A minibinder for a Salinivibrio DUF4123 domain-containing protein

A tryptophan on a loop was the landmark of this site on the target, a DUF4123 domain-containing protein from Salinivibrio. All structures here were modelled, and their effects on binding were computed rather than measured.

Target sequence: MNWLLVIDKNRVPDICQHCAEGNVEWIPLYRDTIWEPQLVNSPICAKVSEEDSVYQRWLTEPQWASSGVVFAMPEHLDIFEQVSSLQANITVFDENQRQYLLRFYSPKTLLHLASLCDQTVLMSLLQTAHYAYISPAFSEFSDATQLIFNPRKGTEVDTVYLPISIVEELLA

Starting binder, 66 residues: DEKLMKEVILVVGELEQLVYTEEGAEPKIKIYFEMNPKENTILVEVQYRDEKGKKKKYIKKKKVKN

Structure prediction before any mutation:
């Protein structure tokens, strides 16, 4: 499994410096998308392993833990393919085709969605990922990492639709 | 629609920077946008809760020029 940490650079402004110091490969989520003019606001996608100090900070430091989610990506995808699949989550639609910017890399948002949505909606947020992890330093429970979604087979990229009642409750 | 969407993207960035610059915003931010091709306008709305749990909102409606 390849772990891709997607982390909010606005909340962790030194993330790229830490990746560079730890020799951790990274790409902005907005790279090669229509959102590229907003790279300053882009979350960072970092390819991490257990040994990386970036990953260990995410496990233990509350500000890092609350700012990112780790996606377990298929081993056959390179980092560009992994990031490209998650870019489908940047904008989501409601049943009236209105568009919203979704911070799917926020563990608070994902946990809230997990409590509100059926598994079909949650599975579309995985895109090509097998599952996603919440840091134990963020979780209310004392376990190491938490799965948000059930594992799934195969890879697919899909447009994410949320019921408008969920969008209003979650994002208000 | 491409011209309107480009303007949406710029305005979203402006409003998002205000949230992070002026408030210690939590990750629970609502960013809604729409485009009106008939009037050549866009609307961007950012809602969030500040550290005290109070709802705050920034709205920008803009007519896009050629």
């Amino acid at each position: 499994m390849n772990w891709l940490l997607v982390i909010d650079k606005n909340r962790v402004p030194d993330i790229c410096q830490h990746c560079a110091e730890g020799n951790v490969e990274w790409i902005p989520l907005y790279r090669d998308t229509i959102w590229e003019p907003q790279l300053v606001n882009s979350p960072i996608c970092a390819k991490v392993s257990e040994e990386d100090s970036v990953y260990q900070r995410w496990l233990t430091e509350p500000q890092w833990a609350s700012s990112g989610v780790v996606f377990a990506m298929p081993e056959h995808l390179d980092i560009f393919e992994q990031v490209s699949s998650l870019q489908a989550n940047i904008t989501v639609f409601d049943e009236n085709q209105r568009q919203y910017l979704l911070r799917f890399y926020s563990p608070k948002t994902l946990l809230h969605l997990a409590s509100l949505c059926d598994q079909t909606v949650l599975m579309s947020l995985l895109q090509t990922a097998h599952y996603a992890y919440i840091s134990p330093a963020f979780s209310e429970f004392s376990d190491a990492t938490q799965l948000i979604f059930n594992p799934r087979k195969g890879t697919e990229v899909d447009t994410v639709y949320l019921p408008i009642s969920i969008v209003e409750e979650l994002l208000a | 629609d491409e011209k309107l969407m480009k303007e949406v993207i710029l305005v979203v960035g402006e409003l998002e920077q205000l949230v992070y610059t002026e408030e210690g915003a939590e990750p629970k931010i609502k960013i809604y946008f729409e485009m009106n091709p008939k009037e050549n306008t866009i609307l961007v709305e950012v809602q969030y809760r500040d550290e005290k749990g109070k709802k705050k909102k920034y709205i920008k409606k803009k007519k896009v020029k050629n």

That tryptophan, target Trp35, met Met5, Ile9 and Val12 of the binder's helix and Phe33 of its first strand. The same strand paired with the backbone of target Gln99 and Leu101, while the loop leading into it lay against target Arg103. All mutations were in the binder, and each design was compared with the parent sequence, meaning the best one up to that point.

1. The design p.Glu16Asn/p.Phe33Met was predicted to bind far worse. Helix residue Glu16 had only grazed the target, whereas Phe33 had rested against target Trp35, Thr91, Gln99 and Tyr100. No reliable pose emerged, and losing the aromatic ring seemed the likelier cause.

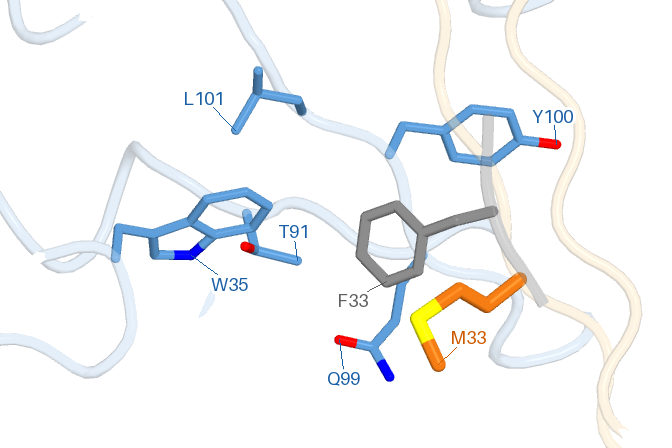
Binder p.Phe33Met is overlaid on the parent pose near target Trp35, Thr91 and Tyr100, with the old side chain gray, the new one orange and target residues blue. Only one of the repeated predictions is pictured each time, with dashes for its possible hydrogen bonds; the discussion ignores those that don't recur across predictions.

2. The calculation strongly disfavored p.Gly13Ile/p.Ile31Met. Helix residue Gly13 had lain near target Gln38 and Asn41, and strand residue Ile31 against target Leu101. The variant could not be placed with confidence. Isoleucine may have crowded the helix, or flexible methionine may have supported the strand less well.

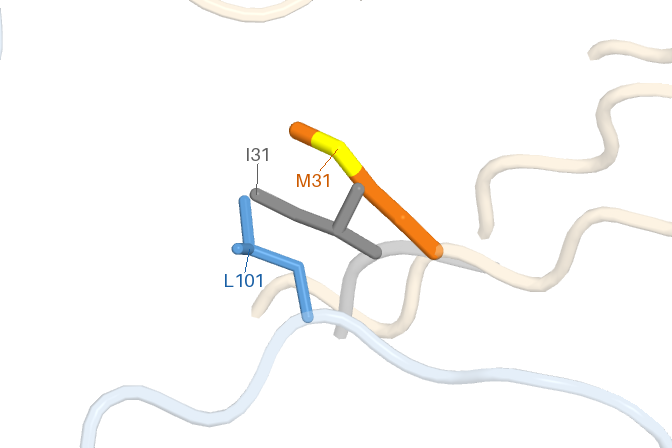
Binder p.Ile31Met is shown beside target Leu101.

3. With p.Ile9Trp/p.Phe33Asp, binding was predicted to weaken greatly. Ile9 had touched target Ile34 and Trp35, so both mutations affected the tryptophan's surroundings, and no dependable pose resulted. Added bulk on the helix or a charge in place of the Phe33 ring could have been responsible.

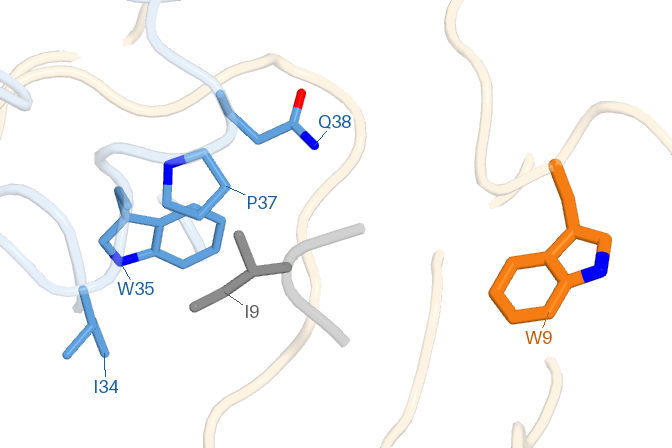
Binder p.Ile9Trp is overlaid on the parent pose near target Ile34, Trp35, Pro37 and Gln38.

4. The pair p.Ile9Ala/p.Lys28Leu was predicted to bind far better and became the parent sequence. Ala9 sat against target Trp35 and Pro37, and binder Lys6 and Val8 joined the interface, perhaps because a smaller side chain let the helix settle. In the loop, Lys28 had touched target Leu170, whereas leucine reached Lys108, Thr109, His112 and Leu171. Either mutation could have supplied the gain.

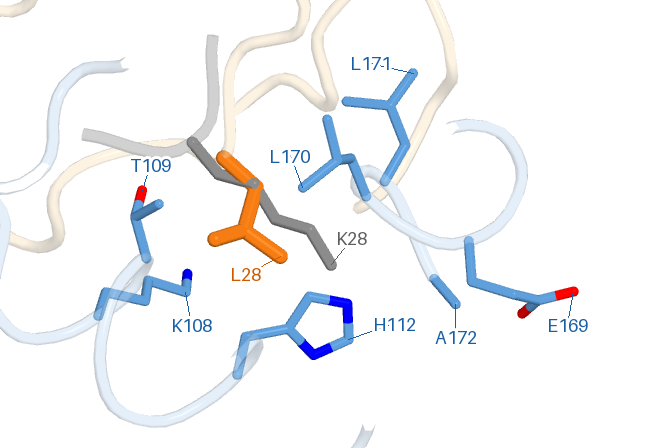
Binder p.Lys28Leu is shown with target Lys108, Thr109, His112, Leu170 and Leu171.

5. Combining p.Met5Phe/p.Phe33Asp was predicted to diminish binding sharply. Met5 had leaned on target Ile34 and Trp35, but the variant gave no trustworthy pose for comparison. As in design 3, aspartate was probably a poor match for the largely nonpolar surroundings of Phe33.

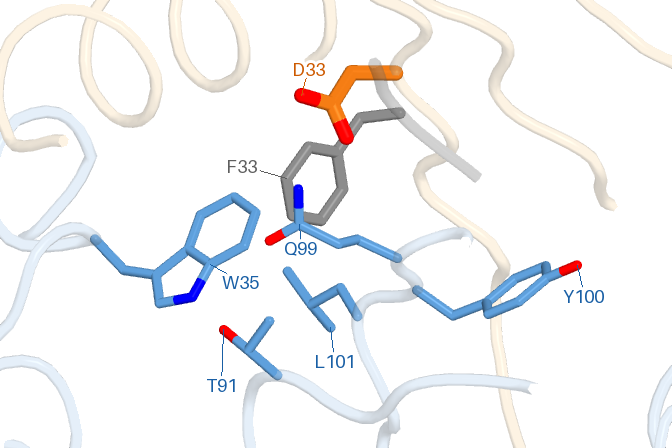
Binder p.Phe33Asp is overlaid on the parent pose near target Trp35, Thr91 and Tyr100.

6. The design p.Val12Leu/p.Ile31Met was heavily disfavored by the calculation. Val12 had contacted target Trp35 and Ile31 target Leu101, and the new pose was uncertain. The methionine shared with design 2 drew suspicion, although it was never tested alone.

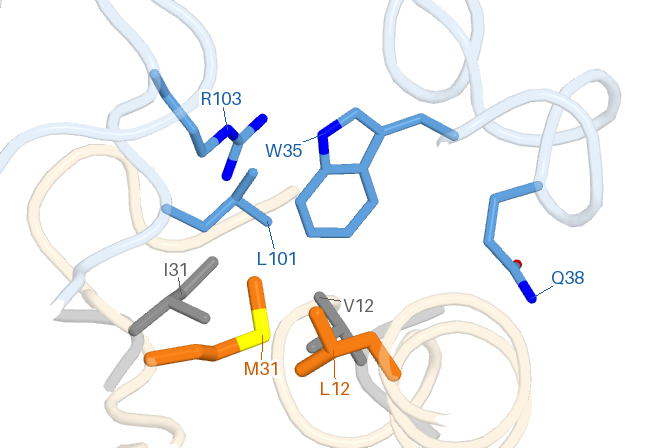
Binder p.Val12Leu/p.Ile31Met is shown with target Trp35, Gln38, Leu101 and Arg103.

7. In the first strand, p.Lys30Tyr/p.Tyr32His was predicted to bind much worse. Tyr30 kept lysine's contact with target Leu171 and added Tyr100 and Val167, while His32 kept target Tyr100 but lost Arg98. The pose shifted, and binder Glu16 lost a salt bridge to target Arg103. The added packing apparently did not offset these changes.

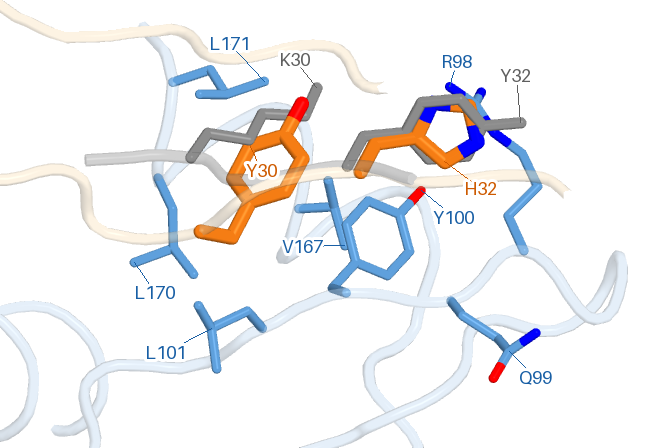
Binder p.Lys30Tyr/p.Tyr32His is shown with target Arg98, Tyr100, Val167 and Leu171.

8. The single loop mutation p.Ile29Gly was predicted to strengthen binding and was carried forward. Isoleucine had rested on target Arg103, whereas glycine formed a backbone-to-backbone hydrogen bond with it, and binder Pro27 also engaged that arginine. Removing a branched side chain plausibly let the main chain approach, outweighing lost contacts with target Lys108.

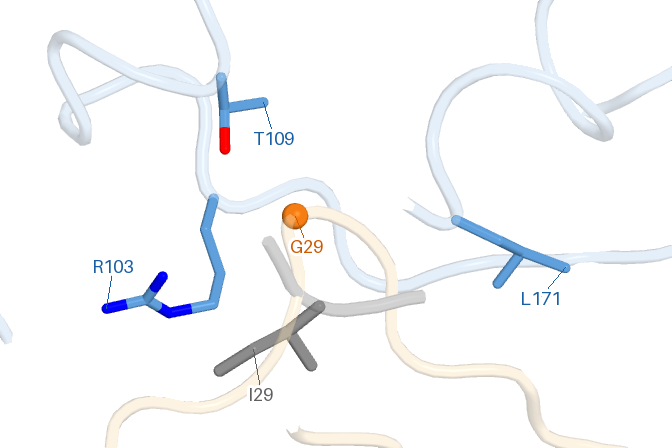
Binder p.Ile29Gly is shown with target Arg103, Thr109 and Leu171.

9. For p.Lys30Glu/p.Phe33Val, the prediction was far weaker binding. In this parent, Lys30 had stretched across target Tyr100, Val167, Leu170 and Leu171. No convincing pose was found. Glutamate may have brought its charge too near that nonpolar patch, and valine probably could not fill the space left by Phe33.

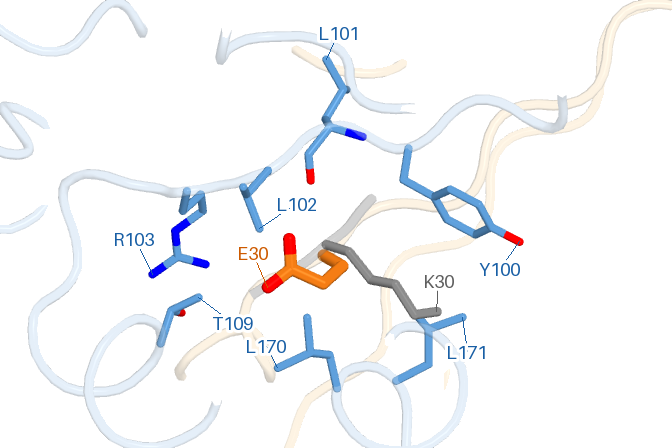
Binder p.Lys30Glu is shown with target Tyr100, Leu102, Leu170 and Leu171.

10. The calculation favored p.Gly29Ser/p.Lys30Leu, which became the parent sequence. Ser29 retained the backbone bond to target Arg103, hydrogen-bonded to Thr109 and touched Leu170. Leu30 kept lysine's partners and added target Leu102 and Leu162, as suited a hydrophobic side chain in a leucine-rich patch. The two contributions were not separated.

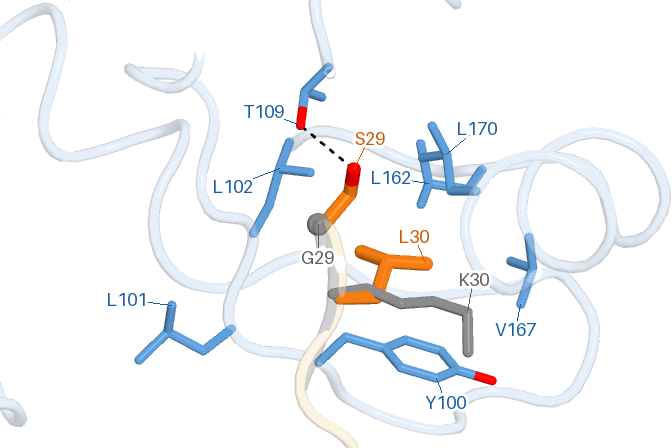
Binder p.Gly29Ser/p.Lys30Leu is shown with target Tyr100, Leu102, Thr109, Leu162 and Leu170.

11. Predicted binding was about the same with p.Val12Ser/p.Leu30Ala, so the parent stayed. Ser12 only brushed target Trp35, where valine had packed, and Ala30 kept just target Tyr100. New hydrogen bonds from the helix to target Gln38 and Asn41 may have compensated, but the contacts did not readily explain such tolerance.

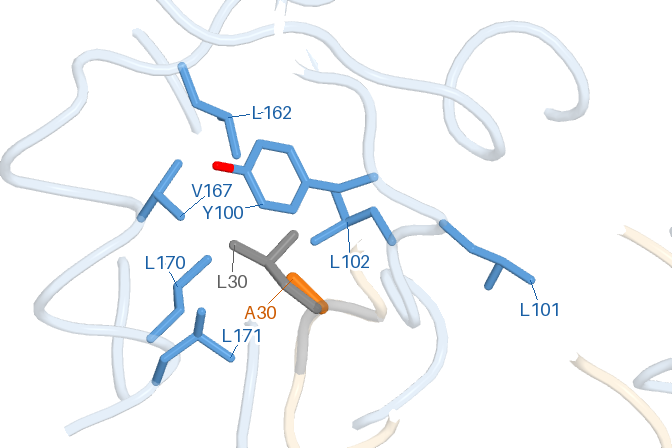
Binder p.Leu30Ala is shown with target Tyr100, Leu102, Leu162, Val167 and Leu171.

12. The design p.Pro27Tyr/p.Gln47Met was neither favored nor disfavored by the calculation and was not kept. Loop position 27 traded target Arg103 for Lys108, and Met47 in the second strand settled against target Leu171, which glutamine had hardly reached. Gains and losses seemed to balance.

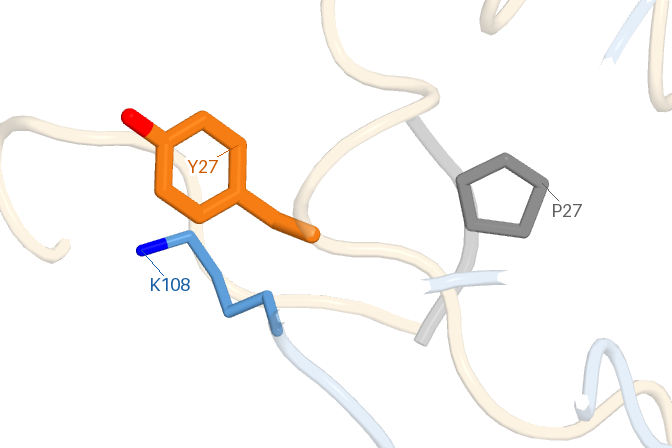
Binder p.Pro27Tyr is shown beside target Lys108, with the parent overlaid on the new pose.

13. With p.Leu10Lys/p.Gln47Val, predicted binding hardly changed, and the parent remained. Helix residue Lys10 touched target Pro37 as leucine had, presumably through its hydrocarbon stem. Val47 made no lasting contact, but Gln47 had offered little to lose.

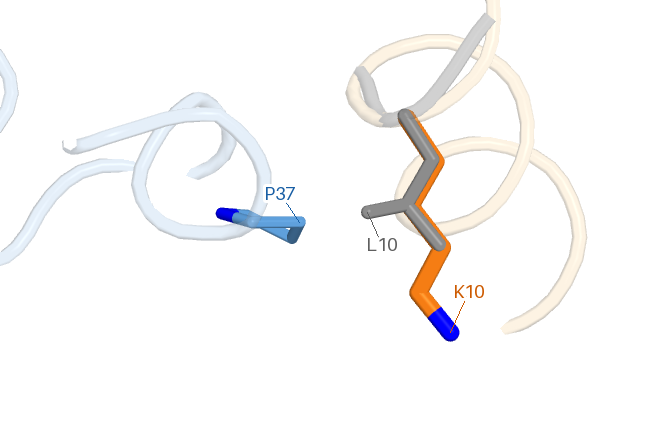
Binder p.Leu10Lys is shown beside target Pro37.

14. The calculation rated p.Glu16Met/p.Ser29Gly level with the parent, which was retained. Position 16 only skimmed target Gln38 either way. Gly29 gave up target Thr109 and Leu170 but kept the backbone bond to Arg103, suggesting that the serine side chain was dispensable.

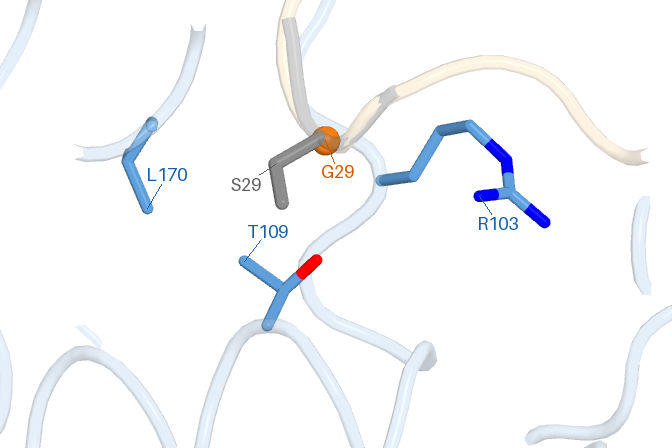
Binder p.Ser29Gly is shown with target Arg103, Thr109 and Leu170.

15. On the helix, p.Gly13Leu/p.Tyr20Asp was predicted to diminish binding greatly. Tyr20 had hydrogen-bonded to target Asp8 and Arg103 and lain against Asn10. The shorter aspartate held none of these and may have been repelled by Asp8. Leu13 packed against target Asn41, but the helix lost contacts with Pro37, so crowding was also possible.

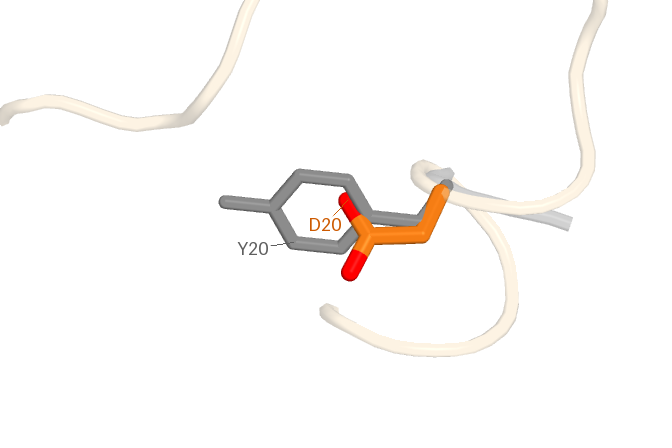
Binder p.Tyr20Asp is shown with the parent overlaid on the new pose and no target residue near enough to draw.

16. The design p.Ala9Met/p.Tyr32Asn was predicted to bind worse. Met9 exchanged target Pro37 for Ile34, and binder Lys6 and Val8 lost the contacts gained in design 4. Asn32 still touched target Tyr100 and hydrogen-bonded to Arg98 instead of packing against it. New salt bridges elsewhere apparently did not repay the lost packing.

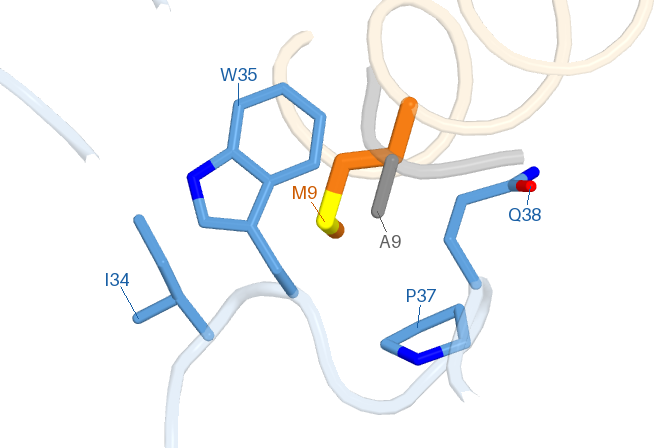
Binder p.Ala9Met is shown with target Ile34, Trp35, Pro37 and Gln38.

17. Alone, p.Leu28Ala left predicted binding essentially unchanged and was not adopted. Leucine had rested on target Leu171, which alanine scarcely reached. A large side chain thus seemed unnecessary here, hinting that design 4 had gained from Ala9 or from removing Lys28.

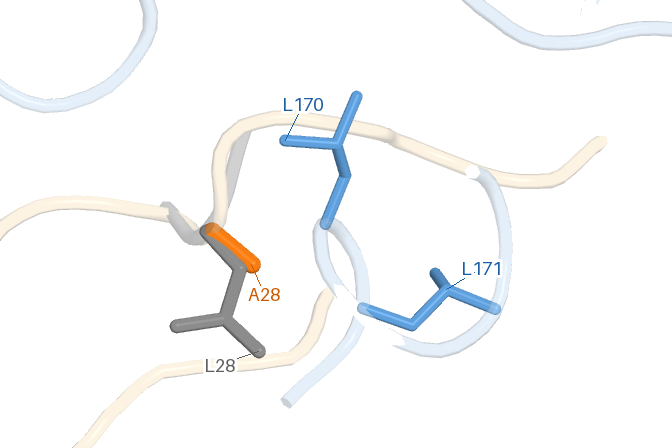
Binder p.Leu28Ala is shown with target Leu170 and Leu171.

Design 10 was the best overall. It differed from the start by p.Ile9Ala/p.Lys28Leu/p.Ile29Ser/p.Lys30Leu and was predicted to bind far better, through a confidently modelled interface.

Final binder: DEKLMKEVALVVGELEQLVYTEEGAEPLSLIYFEMNPKENTILVEVQYRDEKGKKKKYIKKKKVKN

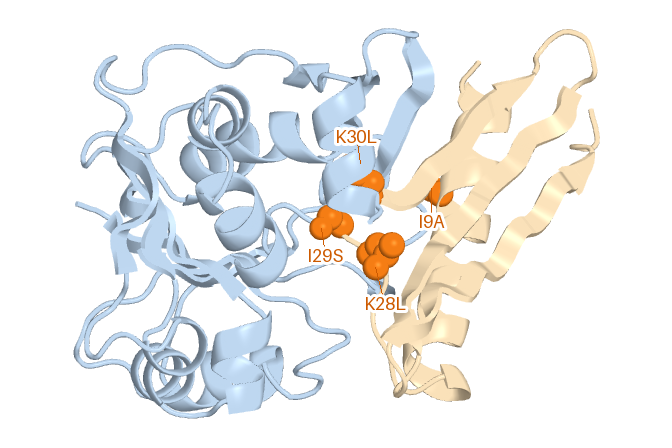
The final complex is shown with the target pale blue, the binder pale orange and side chains that differ from the start as orange spheres.

The predictions favored a binder that paired its strand with target Gln99 and Leu101 and surrounded target Trp35 with nonpolar groups. On the binder, they favored aromatic Phe33 and Tyr32, branched Ile31, and a Tyr20 long enough to reach target Asp8 and Arg103. Every design replacing one of these fared worse, although always with a second mutation present.

Small side chains were favored where the binder's backbone approached the target: glycine or serine at 29, next to target Arg103, and, less certainly, alanine at 9 and glycine at 13. Leucine at 30 matched the target's hydrophobic patch, though alanine was tolerated in one pairing, and positions 10, 27, 28 and 47 also accepted substitutions. The predictions argued against bulk at 9, 13 and 29, methionine at 31, and giving up the rings at 20, 32 and, most consistently, 33.